Engineer: The target is a DUF433 domain-containing protein from Cyanophyceae: MTTVPNERTAIIRTERGLTIAGTRITIYDIMDYVTAQYPPKFIRGLFDLTEAQINAALAYIEANRADVEAEYQMVLKEAEELRL

The starting binder is a nanobody, numbered sequentially along its chain: DVQLVESGGGLVQPGGSLRLSCAASGRTSDIDVSGWFRQAPGKAREFVVAITWDGRSYDAVSLEGRFTISRDNAKNTVYLQINSLRPEDTAVYYCASKLRLEGRRGGHPVGIWYWGQGTLVTVSS

The predicted pose of the binder on its target:
Amino acid sequence: MTTVPNERTAIIRTERGLTIAGTRITIYDIMDYVTAQYPPKFIRGLFDLTEAQINAALAYIEANRADVEAEYQMVLKEAEELRL
Amino acid sequence: DVQLVESGGGLVQPGGSLRLSCAASGRTSDIDVSGWFRQAPGKAREFVVAITWDGRSYDAVSLEGRFTISRDNAKNTVYLQINSLRPEDTAVYYCASKLRLEGRRGGHPVGIWYWGQGTLVTVSS
Repeated sequence: MTTVPNERTAIIRTERGLTIAGTRITIYDIMDYVTAQYPPKFIRGLFDLTEAQINAALAYIEANRADVEAEYQMVLKEAEELRL
Repeated sequence: DVQLVESGGGLVQPGGSLRLSCAASGRTSDIDVSGWFRQAPGKAREFVVAITWDGRSYDAVSLEGRFTISRDNAKNTVYLQINSLRPEDTAVYYCASKLRLEGRRGGHPVGIWYWGQGTLVTVSS
């Protein structure tokens, strides 16, 4: 199973990792801009998200910051290694 | 890799205007977002304005529209126009661009930010 059912969760785990439910957009995609301190309005427009979706993603990041940072760094390392 | 070089900073009087430039070289075709940030002495770096590959732009609301970003794709250069300069705008201004990377997880590609060395703007009467 690439996801675990969660009736009230806007952020779910898929084979892509932490993902905004109903989209292909991951928390790691959002982290690219959070780490660079971009405003939520910019991020929302870039990824064509609803206000509810971006707010849920940001709330998830803040509530789970350490784990999200660790996963994000692993995703970046994997992507950089594939570029070589 | 991408190299970014800012220019155009200097000493200006309050109420004046200034245009900063950020020339990009290297893998510029893989850049999907470019922006300007600033850092005043003793303060955290803060977002000023950014522009996406498709030309959409967003600025920080607190800057009251005094900062405008533009891009010249033929020159691989991004500009920051600063109007109605105030002493609190004194800072080192940095441009930053995100180089898109392909990842195994699918979805939108994550990326790596490249930063210029900064250009100093001093606003003093």

How does it sit?

Analyst: All structures and binding effects here are computed predictions, not measurements. The binder's CDR3 lies against the target's helices, with Leu101 on target Ala79 and Arg83, and Val110 on target Tyr28, Asp32, Val75 and Leu76. Binder Lys98 forms a salt bridge with target Asp32 and a hydrogen bond with target Tyr33. CDR1, CDR2 and framework side chains cover target Tyr33, Tyr38 and Phe42. Each trial mutates the parent, the best design so far, and only an improvement replaces it.

Engineer: Would the L101A, G103T variant bind weaker than the parent, or stronger?

Analyst: Weaker, the prediction says. In CDR3, alanine loses leucine's packing on target Ala79 and Arg83, while Thr103, like the glycine, only grazes target Leu82. The shortened side chain is a plausible cause, but the mutations aren't separated.

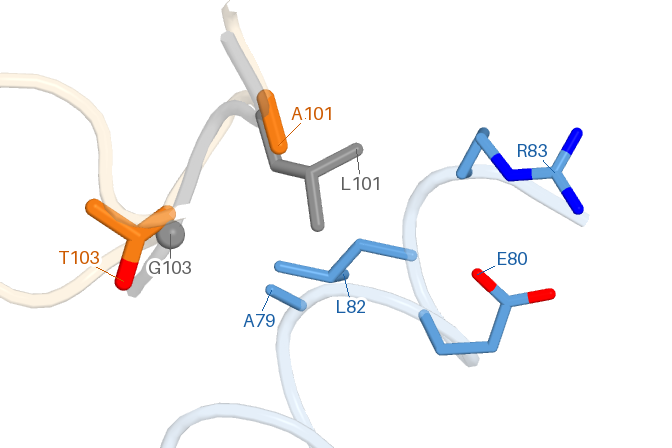
L101A and G103T near target Ala79, Leu82 and Arg83, with old side chains gray, new ones orange and target residues blue. These views use one predicted model apiece and draw its polar contacts as dashes; the discussion ignores those that don't recur across predictions.

Engineer: How would binding shift with T52S and Y58S?

Analyst: It is predicted to stay about level. In CDR2, position 52 remains marginal and Ser58 gives up tyrosine's packing on target Phe42. Binder Val61 picks up that ring and binder Arg56 reaches target Leu46, which may compensate.

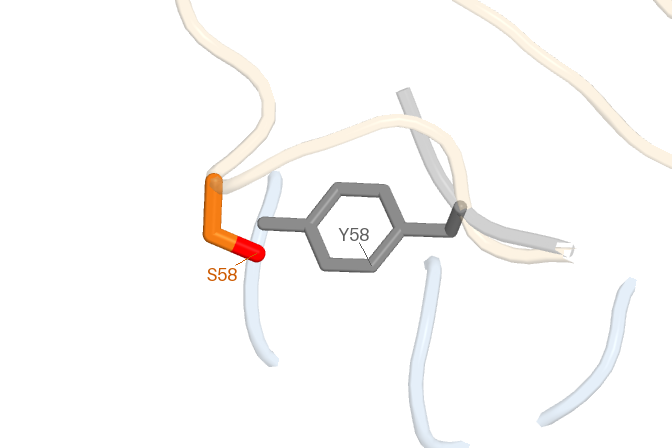
Y58S, with the old binder laid onto the new pose.

Engineer: Is L101I alone a favorable mutation?

Analyst: No, it is predicted to be unfavorable. Isoleucine still meets target Ala79 and Arg83, but binder Val110 loses target Leu76. Branching nearer the backbone may shift how the loop sits.

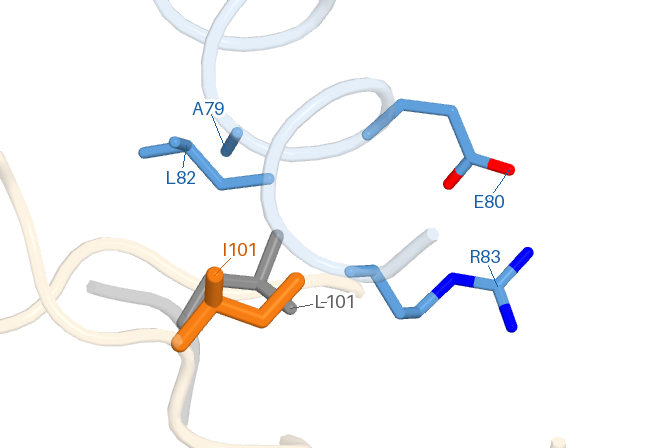
L101I beside target Ala79, Glu80, Leu82 and Arg83.

Engineer: Is binding lower or higher after L101P with I112M?

Analyst: Lower, as modelled. Leu101 rested on the target's helix and Ile112, also in CDR3, only brushed target Glu80. The variant has no reliable placement, so its contacts can't be read. Proline may constrain the loop, though methionine could contribute.

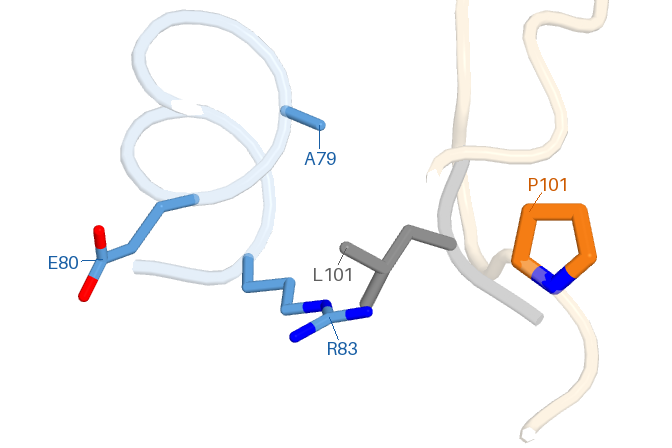
L101P near target Ala79, Glu80 and Arg83.

Engineer: Would G35D make binding weaker or stronger?

Analyst: Weaker, by the prediction. This CDR1 glycine hardly reaches target Tyr38, whereas aspartate packs on it and hydrogen-bonds to it. Binder Tyr58 gains target Leu46, but binder Ala50 loses target Phe42. Placing a charge against this aromatic patch may cost more than the bond returns.

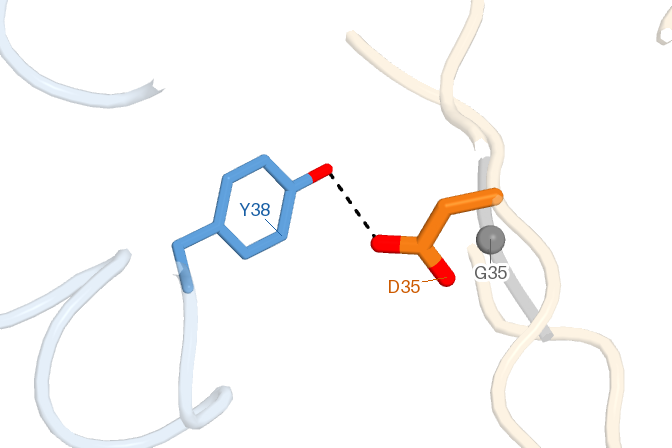
G35D beside target Tyr38.

Engineer: How would binding respond to G111Y?

Analyst: It is predicted to weaken sharply. The backbone of CDR3's Gly111 hydrogen-bonds to target Asp32, and with tyrosine no dependable pose emerges. Such a close backbone approach probably leaves no room for a ring.

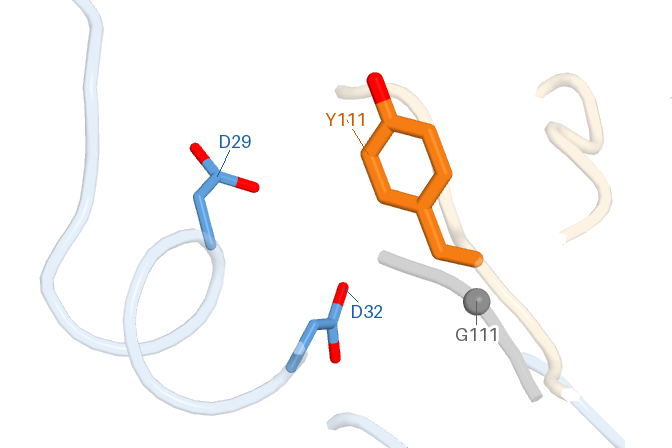
G111Y near target Asp29 and Asp32.

Engineer: Does L101F favor binding?

Analyst: No, predicted binding falls. Phenylalanine merely skims target Ala79, where leucine packed on it and Arg83. Binder Val33 gains target Leu46, but binder Lys98 loses its hydrogen bond to target Tyr33, and binder Val110 leaves target Tyr28 and Leu76. Shape seems to matter here beyond hydrophobicity.

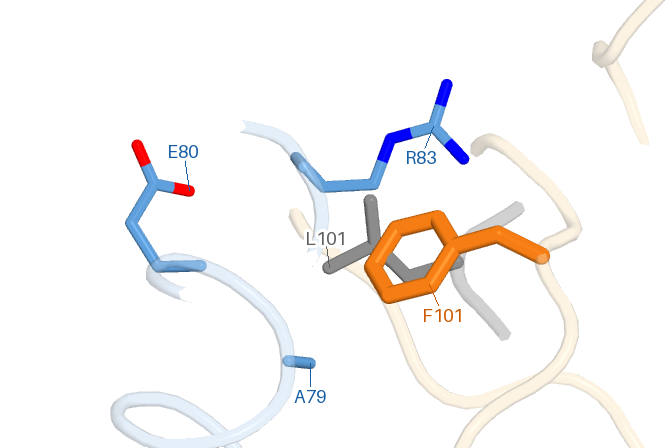
L101F near target Ala79, Glu80 and Arg83.

Engineer: Is binding lower or higher after V33I?

Analyst: Neither; the prediction is essentially unchanged. This CDR1 residue keeps target Tyr33 and trades target Tyr38 for Phe42. The aromatic patch apparently accepts one more carbon without rewarding it.

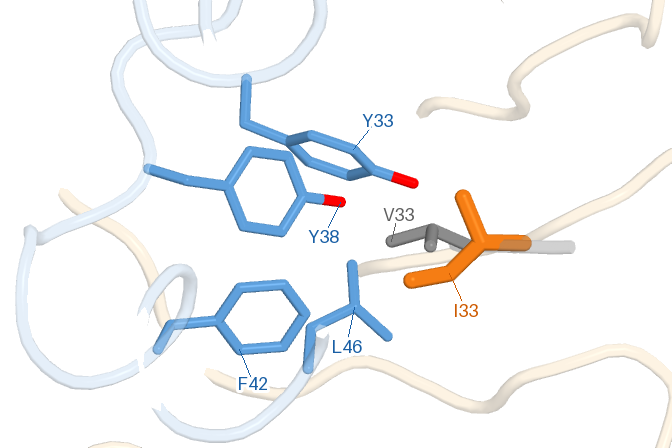
V33I among target Tyr33, Tyr38, Phe42 and Leu46.

Engineer: Would V33F with K98V bind weaker or stronger?

Analyst: Much weaker, as predicted, and with no trustworthy pose. A large ring replaces the valine against target Tyr33 and Tyr38, while Val98 cannot supply lysine's salt bridge to target Asp32 or hydrogen bond to target Tyr33. Either could be responsible.

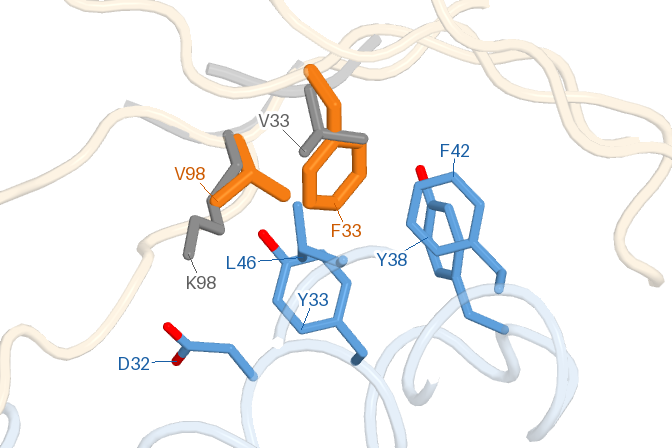
V33F and K98V near target Asp32, Tyr33 and Tyr38, with the variant laid onto the earlier design's pose.

Engineer: How would binding shift with V33Y alone?

Analyst: It is expected to weaken greatly. Again the binder finds no convincing placement, even with its Lys98 intact. Since isoleucine is tolerated, the space beside target Tyr33 and Tyr38 probably fits a compact aliphatic group but not a ring.

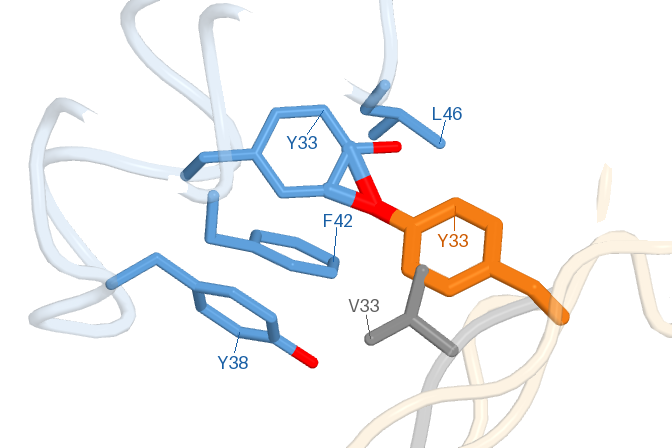
V33Y among target Tyr33, Tyr38, Phe42 and Leu46.

Engineer: Is L101V with E102D favorable?

Analyst: No, unfavorable in the prediction. Leu101 packed on the target's helix and Glu102 grazed target Ala79, but neither shorter replacement holds a contact. Binder Lys98 also loses its hydrogen bond to target Tyr33. Binder Val33 gains target Leu46 and binder Arg27 leaves the like-charged target Arg83, apparently without making up the loss.

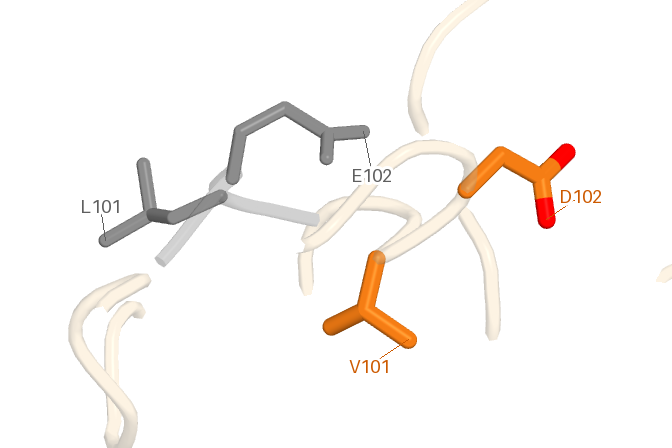
L101V and E102D, with the old binder laid onto the new pose.

Engineer: Is binding lower or higher after Y58F with G107D?

Analyst: Far higher, as modelled, so this becomes the parent. Without the hydroxyl, Phe58 keeps target Phe42 and adds target Gly45. In CDR3, Gly107 only skirted target Arg16, Arg24 and Asp29, whereas Asp107 packs against target Arg24 and forms a salt bridge with it. Binder Leu101 also gains target Glu80. Pairing a charge on the target's loop is a plausible benefit, but neither mutation is tested alone.

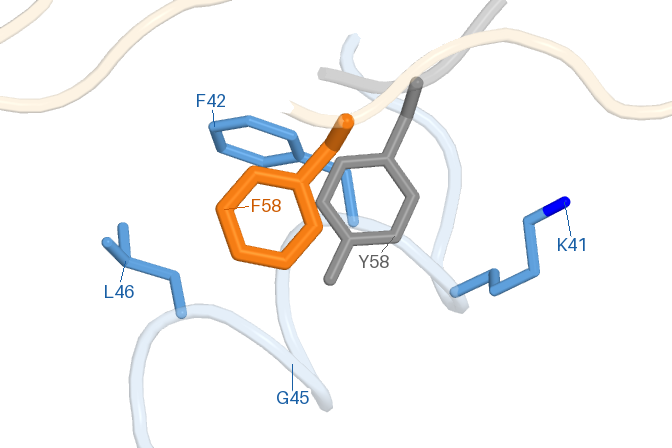
Y58F beside target Lys41, Phe42, Gly45 and Leu46.

Engineer: Would H108R bind weaker than this parent, or stronger?

Analyst: Weaker, the prediction says. CDR3's His108 nestles against target Ile25 and Phe47, while arginine only brushes target Glu15, Arg16, Gly17 and Val75. Binder Arg105 loses a salt bridge to target Glu78, and binder Asp107 loses its packing on target Arg24. A long, charged chain seems to suit this hydrophobic spot less than a compact ring.

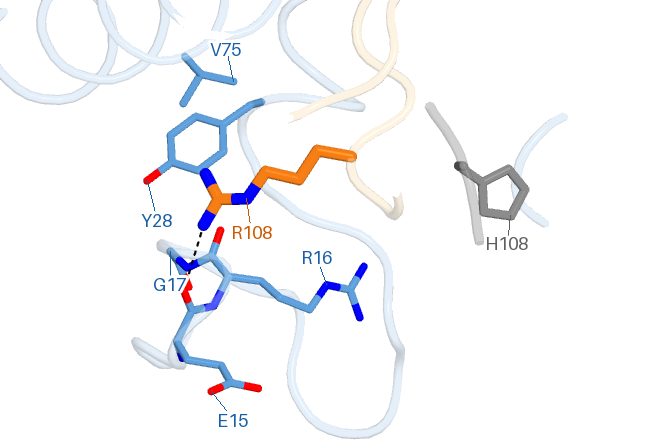
H108R near target Glu15, Arg16, Gly17 and Val75, with the old binder laid onto the new pose.

Engineer: How would binding shift with F58L and L101I?

Analyst: It is predicted to drop steeply. Leu58 keeps target Phe42 but loses Gly45, and Ile101 keeps target Ala79 and Arg83 but loses Glu80. Binder Arg105 comes off target Arg16, and binder Val110 off target Tyr28. L101I already did worse alone in an earlier parent, so the share due to F58L is uncertain.

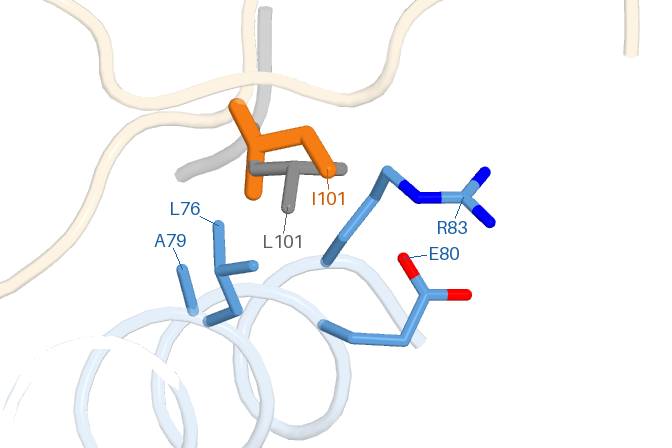
L101I near target Leu76, Ala79, Glu80 and Arg83.

Engineer: Is G106S favorable?

Analyst: It is predicted to be neutral, so the parent stays. This CDR3 glycine only grazes target Arg16 and Arg24, and serine makes no lasting contact. Binder Leu101 loses target Glu80, and binder Arg105 its hydrogen bond to the backbone of target Arg16, which suggests neither contact is decisive.

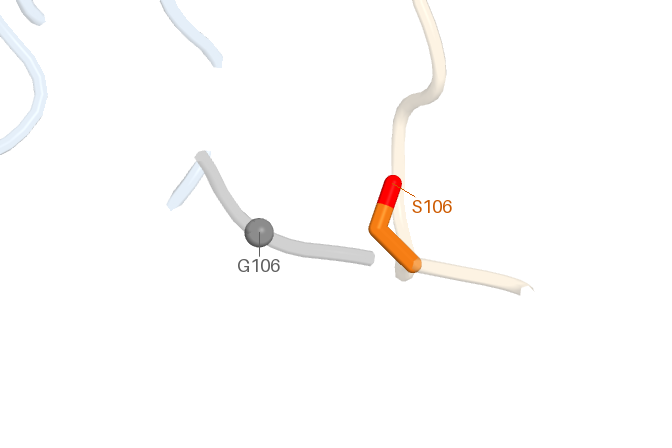
G106S, with the old binder laid onto the new pose.

Engineer: Is binding lower or higher after G35M with V110L?

Analyst: Much lower, by the prediction. Met35 packs on target Tyr38, which glycine hardly reached. Leu110 keeps target Tyr28 and Val75 but loses Asp32 and Leu76, and the same Leu101 and Arg105 contacts vanish as with G106S. Either larger side chain could be crowding the fit.

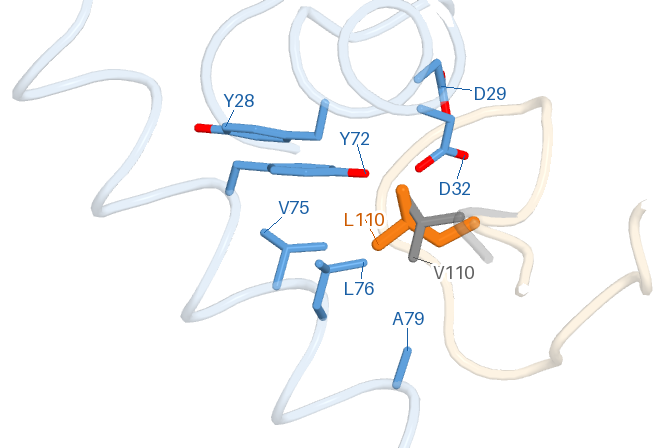
V110L among target Tyr28, Asp32, Val75 and Leu76.

Engineer: Would W113T bind weaker or stronger?

Analyst: Stronger, as predicted, and it is carried forward. CDR3's Trp113 packed on target Tyr33, Ala36 and Tyr38 and hydrogen-bonded to the backbone of target Asp32. Threonine keeps only Ala36. Binder Phe37 gains target Gln37 and binder Arg105 gains target Tyr28, while binder Val110 loses target Asp32. The contacts don't clearly explain the gain; perhaps less bulk lets the binder settle.

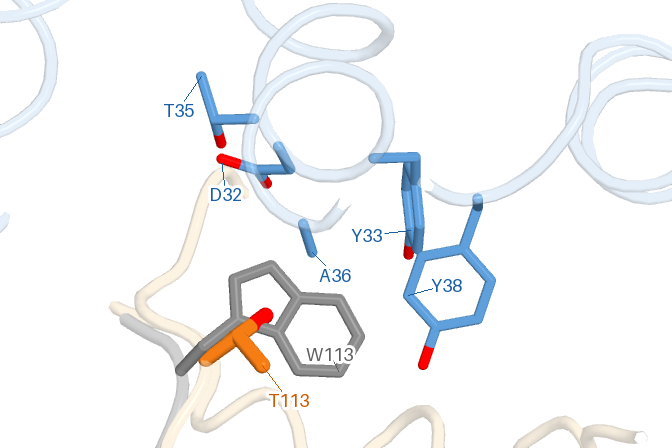
W113T near target Asp32, Tyr33, Ala36 and Tyr38.

Engineer: Which design comes out best?

Analyst: The one carrying Y58F, G107D and W113T, with a confidently modelled interface and far better predicted binding than the start: DVQLVESGGGLVQPGGSLRLSCAASGRTSDIDVSGWFRQAPGKAREFVVAITWDGRSFDAVSLEGRFTISRDNAKNTVYLQINSLRPEDTAVYYCASKLRLEGRRGDHPVGITYWGQGTLVTVSS

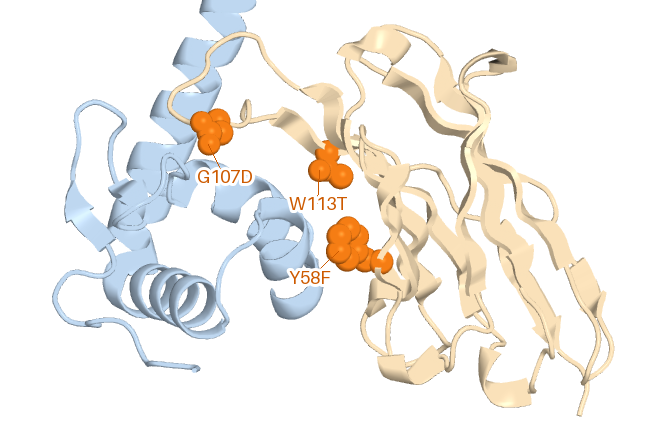
The final complex, with the target pale blue, the binder pale orange and side chains that differ from the start as orange spheres.

Engineer: What does this target want from a binder?

Analyst: The predictions favor hydrophobic cover for the target's Tyr33, Tyr38 and Phe42, from a compact valine or isoleucine at binder position 33 and the binder's Phe37, Phe47, Ala50 and Phe58. Around target Asp32, the best design retains the positive Lys98 and the backbone hydrogen bond of Gly111. Along the helix holding target Val75 and Ala79, it keeps Val110 and Leu101, and every variant replacing that leucine is predicted to bind worse.

The predictions also favor opposite charges, binder Asp107 at target Arg24 and binder Arg105 at target Glu78, though Asp107's benefit can't be separated from Phe58's. They prefer histidine to arginine at binder position 108 and threonine to tryptophan at 113. They argue against rings at binder positions 33, 101 and 111, and against filling in binder Gly35, where added contacts come with weaker predicted binding.